Mutations in a nanobody modelled against holo-[acyl-carrier-protein] synthase

A phenylalanine set in a glycine-rich loop marks this site on holo-[acyl-carrier-protein] synthase from Deltaproteobacteria bacterium ADurb.BinA179. Beside the loop lie helices bearing hydrophobic and basic side chains. Every structure and binding effect described here is a computational prediction, and none has been measured.

Target sequence: MIIGVGIDIVDAGRISALLNKHGERFQQRVFTREEILYCRRMRDPSLHFSARFAAKEAAAKALGTGFSKGIRFIDIEVSHTGGTPKILFHNRARRIADDLGVSTAHVSISHEHLMAVAIVILEKIP

Starting nanobody sequence: QVQLVESGGGLVQAGGSLRLSCAASESLSDIYSMGWFRQAPGPEREFVATIRWSDGLTYYRNSVKGRFTISRDNAKNTVYLQMNNMKPEDTAVYYCAASDLPFTDLAEEYDYWGQGTQVTVSS

The predicted pose of the binder on its target:
Amino acid sequence: MIIGVGIDIVDAGRISALLNKHGERFQQRVFTREEILYCRRMRDPSLHFSARFAAKEAAAKALGTGFSKGIRFIDIEVSHTGGTPKILFHNRARRIADDLGVSTAHVSISHEHLMAVAIVILEKIP
Amino acid sequence: QVQLVESGGGLVQAGGSLRLSCAASESLSDIYSMGWFRQAPGPEREFVATIRWSDGLTYYRNSVKGRFTISRDNAKNTVYLQMNNMKPEDTAVYYCAASDLPFTDLAEEYDYWGQGTQVTVSS
């Protein structure tokens, strides 16, 4: 049973501007250490940061909270184990996902030119 | 450095309306979000509402959703909080806050704060 869906589109130019202006302060506020390490290895790091930003926003929308109820951006992590992206919920985000009965979180990410888009689908398996 | 000045506070009867304004001292093109927090007698500032400056995306505390509306005027570097159908539990000092980083409802993630404006809702 689908219990939440979220979609978000991110202007990569805006993320690039935040990276340039705030550097590590922006990265550490929004991304986990593992996300930072992954994105920095990529040919175009700002595009991959933008993709994760979109996925975090989409996941927060799918939870029905946005970034409210004490959920931080780092509480929603995009993992790349095995080459496919996965959503990991931590701390308050994990508690909320558990309360909703989330058993599976699906994420799909696409980039084109200056945009990143992500969709997150939350399932409860009976 | 952004300086924030609130106005529009005061006394209102229950069921009434009040509009708060928060003017910024300089352009908000580098500000990611602005919002409102409030503090009643007690230990913590309570999240009320926030707006993302670039596209106007808003978030509200559940207890004010449908009664309060946050909005912005980019040309005036101003954010507004329209408070309708006010209740005695809305009585608090209302603070305007801004962040130049992605926002949440956590007060510690806001970098700039106004001095606060008292809002009192009488029976």

Residues are numbered sequentially along each chain, without an antibody numbering scheme. In the starting model, the nanobody's CDR3 supplies most of the interface, while its Asp30 in CDR1 and Arg52 in CDR2 form salt bridges with target Lys21 and Glu57. Each round mutates the working design, meaning the best nanobody so far, and is judged against it.

In round 1, grafting Asp111 to Tyr onto the working design loosens its predicted grip on the target. This CDR3 aspartate forms a salt bridge with target Arg25, which a neutral tyrosine cannot replace. The variant has no reliable pose, so the lost charge pair is only a likely explanation. Asp111 stays.

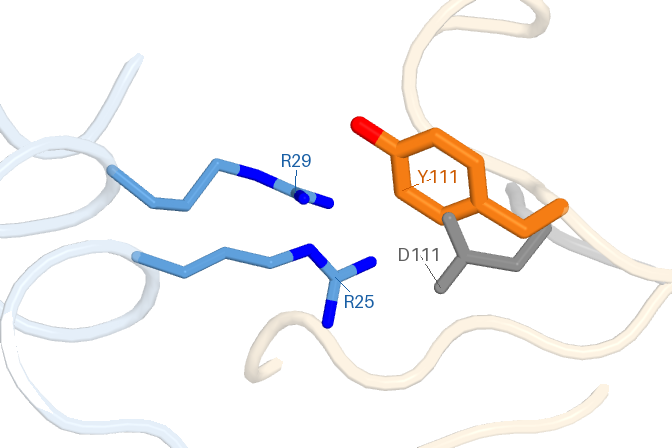
Asp111 to Tyr, laid onto the earlier design's pose near target Arg25 and Arg29, with the old side chain gray, the new one orange and target residues blue. These views use one predicted model apiece and draw its polar contacts as dashes; the text goes by what most predictions agree on, which may be fewer bonds.

Round 2 changes Tyr32 to Gln, which on this prediction would make binding about the same. In CDR1, the tyrosine only grazes target Arg14, Leu18, Phe53 and Glu57. The glutamine hydrogen-bonds to Arg14 and rests against Leu18, and binder Tyr59 gains contact with target Ser68. These additions bring no clear benefit, and Tyr32 is kept.

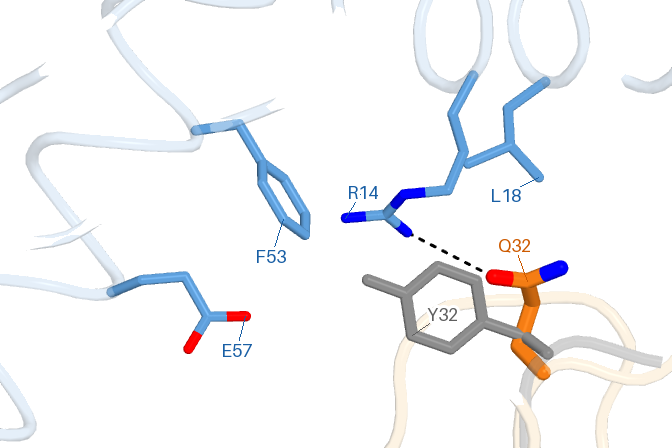
Tyr32 to Gln, with target Arg14, Leu18, Phe53 and Glu57.

The round 3 form, with Tyr59 to Ile and Pro102 to Gly, is expected to grip less tightly. Tyr59 in CDR2 lies against target Gly66, and Pro102 in CDR3 sits among target Phe26, Val30, Phe53 and Phe73. Glycine would vacate that hydrophobic pocket and make the loop more flexible, but the variant cannot be placed with confidence and either mutation could be responsible. Neither is kept.

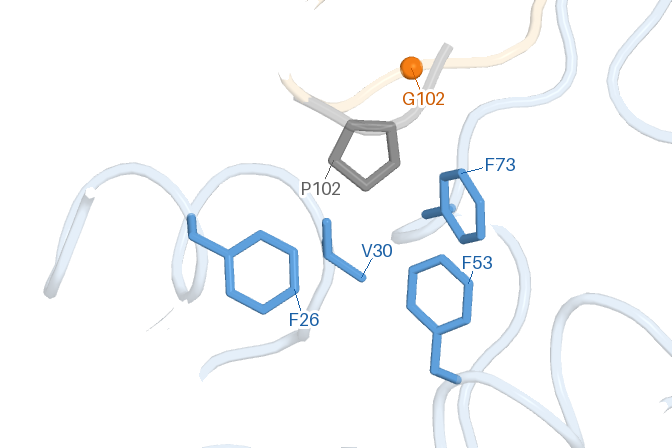
Pro102 to Gly, with target Phe26, Val30, Phe53 and Phe73.

In round 4, introducing Pro102 to Tyr greatly loosens the modelled grip. Again no dependable pose emerges. An aromatic ring might seem suited to a pocket lined with phenylalanines, but tyrosine is probably too large and gives up proline's restraint on the backbone. The proline remains.

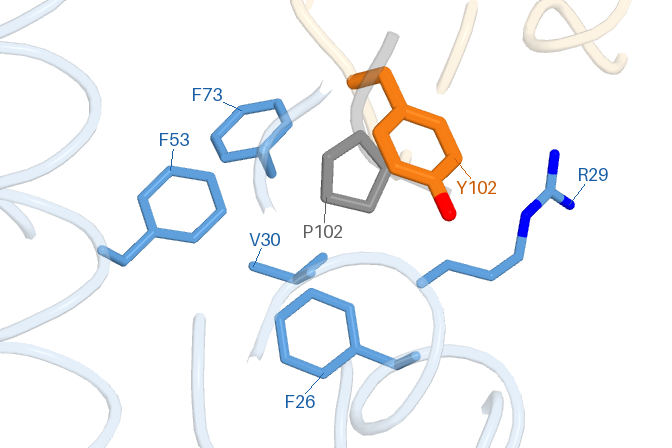
Pro102 to Tyr, with target Phe26, Arg29, Val30, Phe53 and Phe73.

Round 5 makes Asp105 to Thr, which is predicted to strengthen binding. The CDR3 aspartate touches target Ser68 and hydrogen-bonds to the backbone of Phe67, Lys69 and Gly70. Threonine keeps only the Ser68 contact, but binder Tyr59 now lies against Phe67 and hydrogen-bonds to its backbone. A small neutral residue may cost less to shield from water and let the target loop settle against CDR2. Thr105 enters the working design.

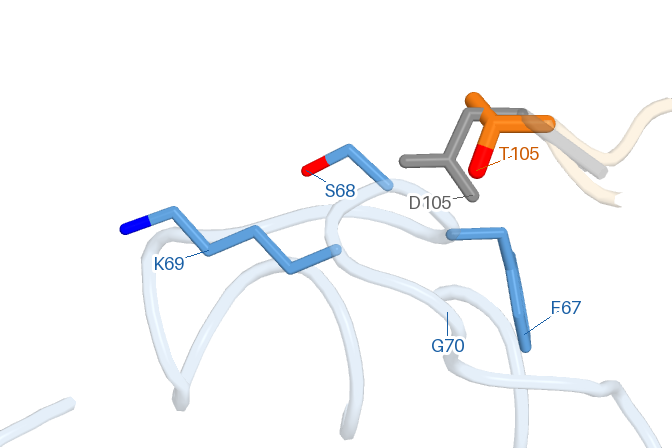
Asp105 to Thr, with target Phe67, Ser68, Lys69 and Gly70.

The round 6 form, with Asp100 to Phe and Leu101 to Ile, holds the target less tightly in the model. Both positions are in CDR3. Asp100 touches target His22, hydrogen-bonds to it through the backbone and pairs with Arg25, whereas phenylalanine merely leans on both. Leu101 covers target His22, Arg25, Phe26 and Arg29, and isoleucine here reaches only the latter two. Either loss could matter, and both mutations are dropped.

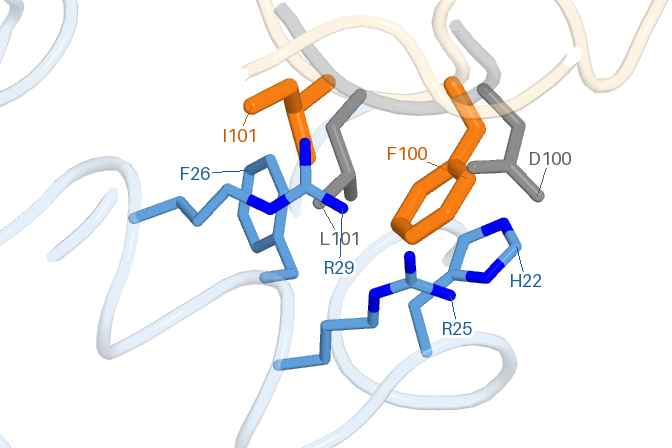
Asp100 to Phe and Leu101 to Ile, with target His22, Arg25, Phe26 and Arg29.

In round 7, grafting Asp100 to Thr and Thr105 to Phe onto the working design sharply weakens its computed hold. Thr100 keeps the backbone hydrogen bond to target His22 but loses the packing there and the Arg25 salt bridge. Phe105 lies against target Phe67 and Ser68, while binder Tyr59 loses its contacts with Gly66 and Phe67. The new ring may displace the tyrosine, although this round cannot separate the two mutations. Both are discarded.

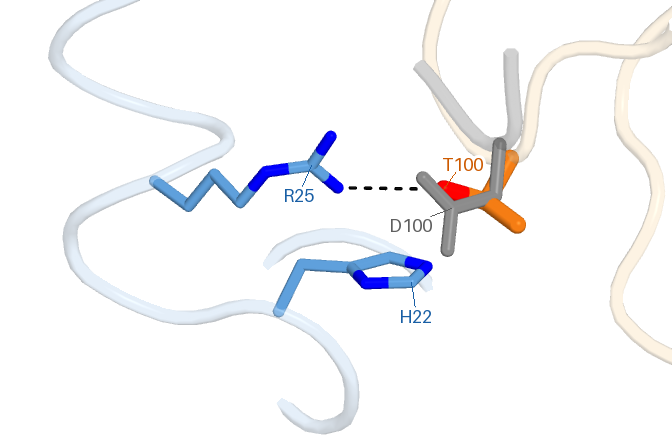
Asp100 to Thr, with target His22 and Arg25.

Round 8 changes Ser54 to Phe, which on this prediction would make binding stronger. The CDR2 serine has no persistent contact, whereas phenylalanine reaches target Arg14. Aromatic rings lie favorably along arginine's aliphatic stem and flat charged tip, so the gain plausibly comes from this added surface. Phe54 is carried forward.

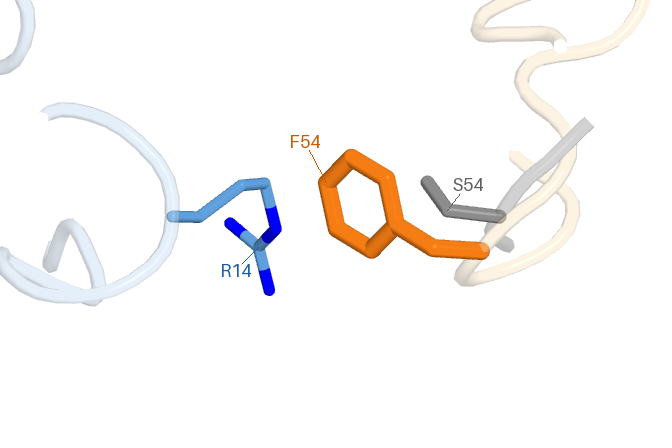
Ser54 to Phe, with target Arg14.

The round 9 form, with Leu101 to Ile and Ala107 to Glu, has a far weaker predicted grip. Of the leucine's partners, Ile101 retains only target Arg29. Binder Asp100 comes away from His22, and Tyr59 loses its hydrogen bond to Phe67. New contacts from binder Tyr32, Phe103 and Glu109 to target His22, Phe67 and Arg72, respectively, do not compensate. Position 107 in CDR3 has no lasting contact with either side chain, so any effect there is presumably indirect. The pair is set aside.

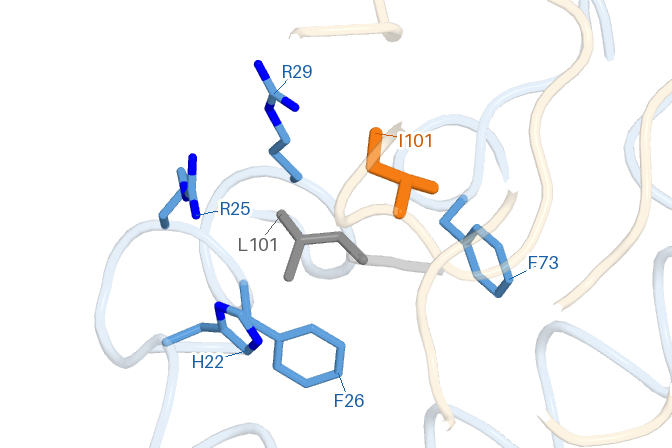
Leu101 to Ile, with target His22, Arg25, Phe26, Arg29 and Phe73.

In round 10, adding Phe54 to Tyr and Tyr59 to Gln loosens the modelled grip. Tyr54 still rests on target Arg14. Gln59, however, only brushes target Thr65, Phe67 and Ser68, giving up the tyrosine's packing on Gly66 and its hydrogen bond to the Phe67 backbone. This makes position 59 the likelier cause, though it is not tested alone. Neither mutation is retained.

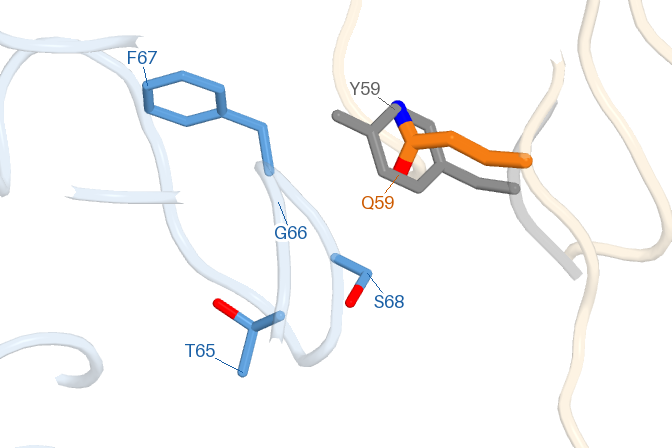
Tyr59 to Gln, with target Thr65, Gly66, Phe67 and Ser68.

Round 11 makes Leu101 to Ile alone, which is predicted to weaken binding. Isoleucine covers the same target residues, His22, Arg25, Phe26 and Arg29, and binder Asp30 gains packing against Lys21, so the contacts do not explain the decline. The loss is smaller than in round 9, suggesting that Glu107 added to the damage there. The working design is unchanged.

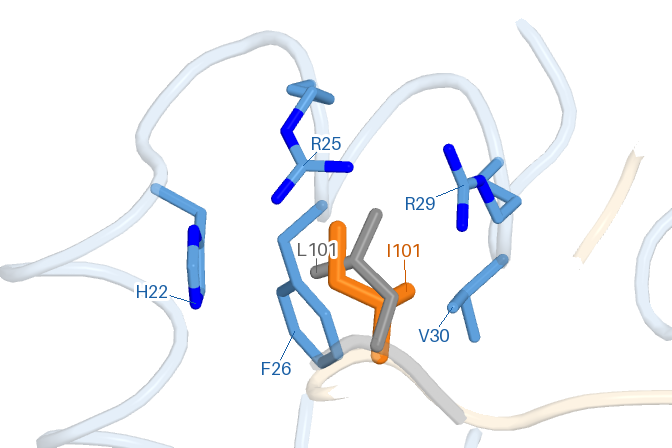
Leu101 to Ile, with target His22, Arg25, Phe26, Arg29 and Val30.

The round 12 form, with Leu101 to Ile and Phe103 to Ala, is expected to grip much more tightly. Ile101 keeps the leucine's partners. In CDR3, Phe103 only skims target Phe67 and Phe73, and alanine likewise skims Arg29 and Phe73, but neighboring binder Pro102 gains a backbone hydrogen bond to Arg29. Comparison with round 11 credits the gain to Ala103, at least alongside Ile101. Removing a bulky, little-used ring may let the loop seat better. Both mutations are carried forward.

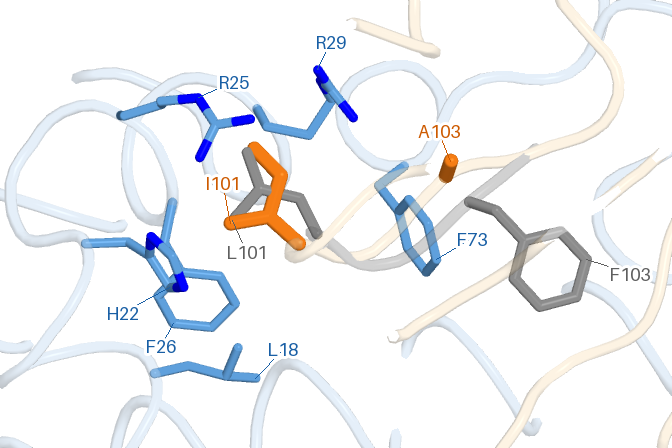
Leu101 to Ile and Phe103 to Ala, with target Leu18, His22, Arg25, Phe26, Arg29 and Phe73.

In round 13, grafting Ala103 to Val onto the working design leaves its predicted grip essentially unchanged. Valine is as loosely engaged with target Arg29 and Phe73 as alanine. Binder Thr104 gains contact with target Arg72, and Thr105 forms a main-chain hydrogen bond with Phe67, without evident benefit. The position appears to accept either small side chain, and Ala103 stays.

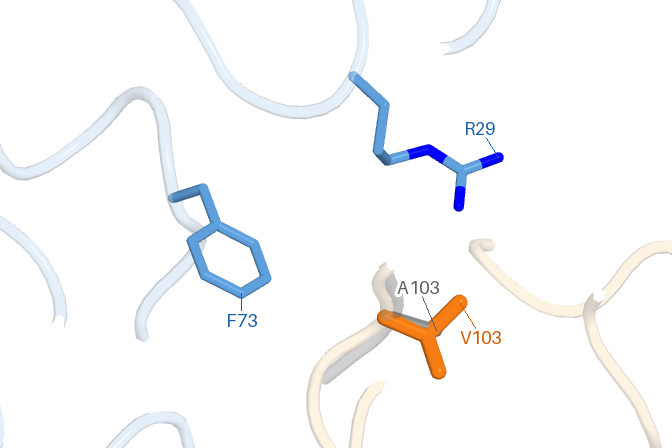
Ala103 to Val, with target Arg29 and Phe73.

Round 14 combines Ile101 to Val with Thr105 to Phe, which on this prediction would make binding weaker. Valine keeps the isoleucine's partners, while Phe105 leaves target Ser68 for Gly70, Ile71 and Arg72. Binder Pro102 loses contact with target Leu18, and Thr104 with Phe67. As in round 7, a ring at 105 accompanies losses elsewhere, but the shorter valine may also contribute. Neither is adopted.

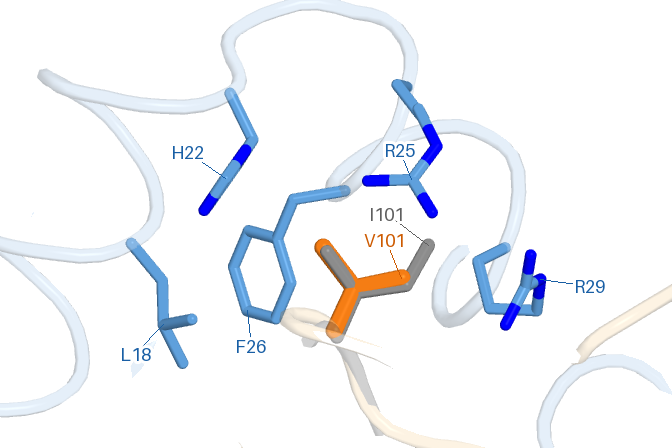
Ile101 to Val, with target Leu18, His22, Arg25, Phe26 and Arg29.

The round 15 form, with Asp100 to Thr alone, grips about as tightly in the model. Threonine keeps the backbone hydrogen bond to target His22, loses the packing there and replaces the Arg25 salt bridge with a hydrogen bond. Charge therefore seems dispensable at this position. That points to Phe105 as the main liability in round 7, although the surrounding design has since changed. Asp100 is kept.

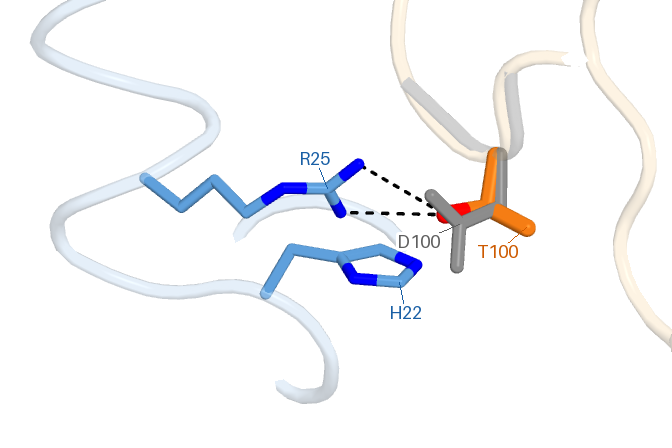
Asp100 to Thr, with target His22 and Arg25.

In round 16, introducing Phe54 to Asp and Thr105 to Asn loosens the computed grip. Asp54 trades packing on target Arg14 for a salt bridge. Asn105 keeps the Ser68 contact and adds hydrogen bonds to the backbone of Phe67, Ser68 and Gly70. Meanwhile, binder Tyr32 loses its packing on target Leu18, and Tyr59 on Phe67. The new polar bonds may not repay the lost packing, though neither mutation can be singled out. Both are dropped.

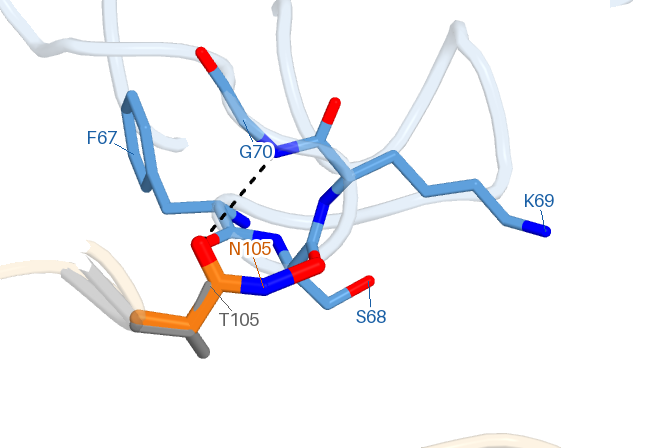
Thr105 to Asn, with target Phe67, Ser68, Lys69 and Gly70.

The best design overall is that of round 12, carrying Ser54 to Phe, Leu101 to Ile, Phe103 to Ala and Asp105 to Thr. Its interface is modelled with confidence, and it is predicted to bind far better than the starting nanobody.

Final nanobody sequence: QVQLVESGGGLVQAGGSLRLSCAASESLSDIYSMGWFRQAPGPEREFVATIRWFDGLTYYRNSVKGRFTISRDNAKNTVYLQMNNMKPEDTAVYYCAASDIPATTLAEEYDYWGQGTQVTVSS

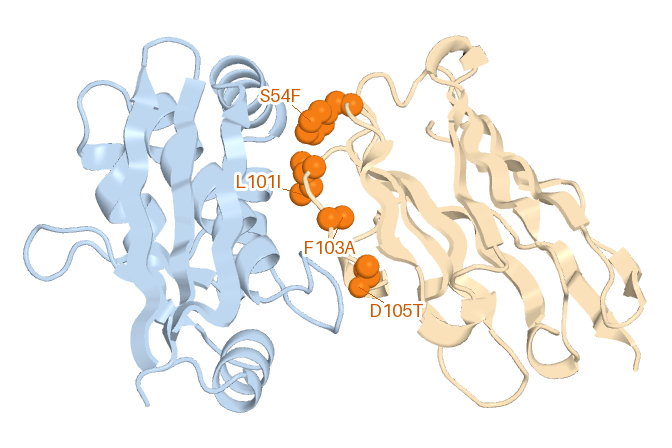
The final complex, with the target pale blue, the binder pale orange and the side chains that differ from the start as orange spheres.

Against this target, the predictions favor a compact CDR3 with Pro102 in the pocket formed by target Leu18, Phe26, Val30, Phe53 and Phe73. Beside it, an aliphatic residue at 101 covers the helix from target His22 to Arg29, with isoleucine succeeding only alongside a small residue at 103, either alanine or valine. Binder Thr104 and Thr105 lie along the target's glycine-rich loop, and CDR2 is best served by aromatics, with Phe54 on target Arg14 and Tyr59 against Gly66 to Ser68. Target Arg25 favors an acidic partner at binder position 111, while aspartate or threonine serves at 100. The salt bridges from binder Asp30 and Arg52 to target Lys21 and Glu57 persist but are untested.

The predictions argue against tyrosine at 102 or 111 and, less directly, against glycine at 102, phenylalanine at 100 or 105, glutamate at 107 and replacing Tyr59. They also suggest that extra hydrogen bonds or salt bridges are a poor trade when neighboring residues lose their fit.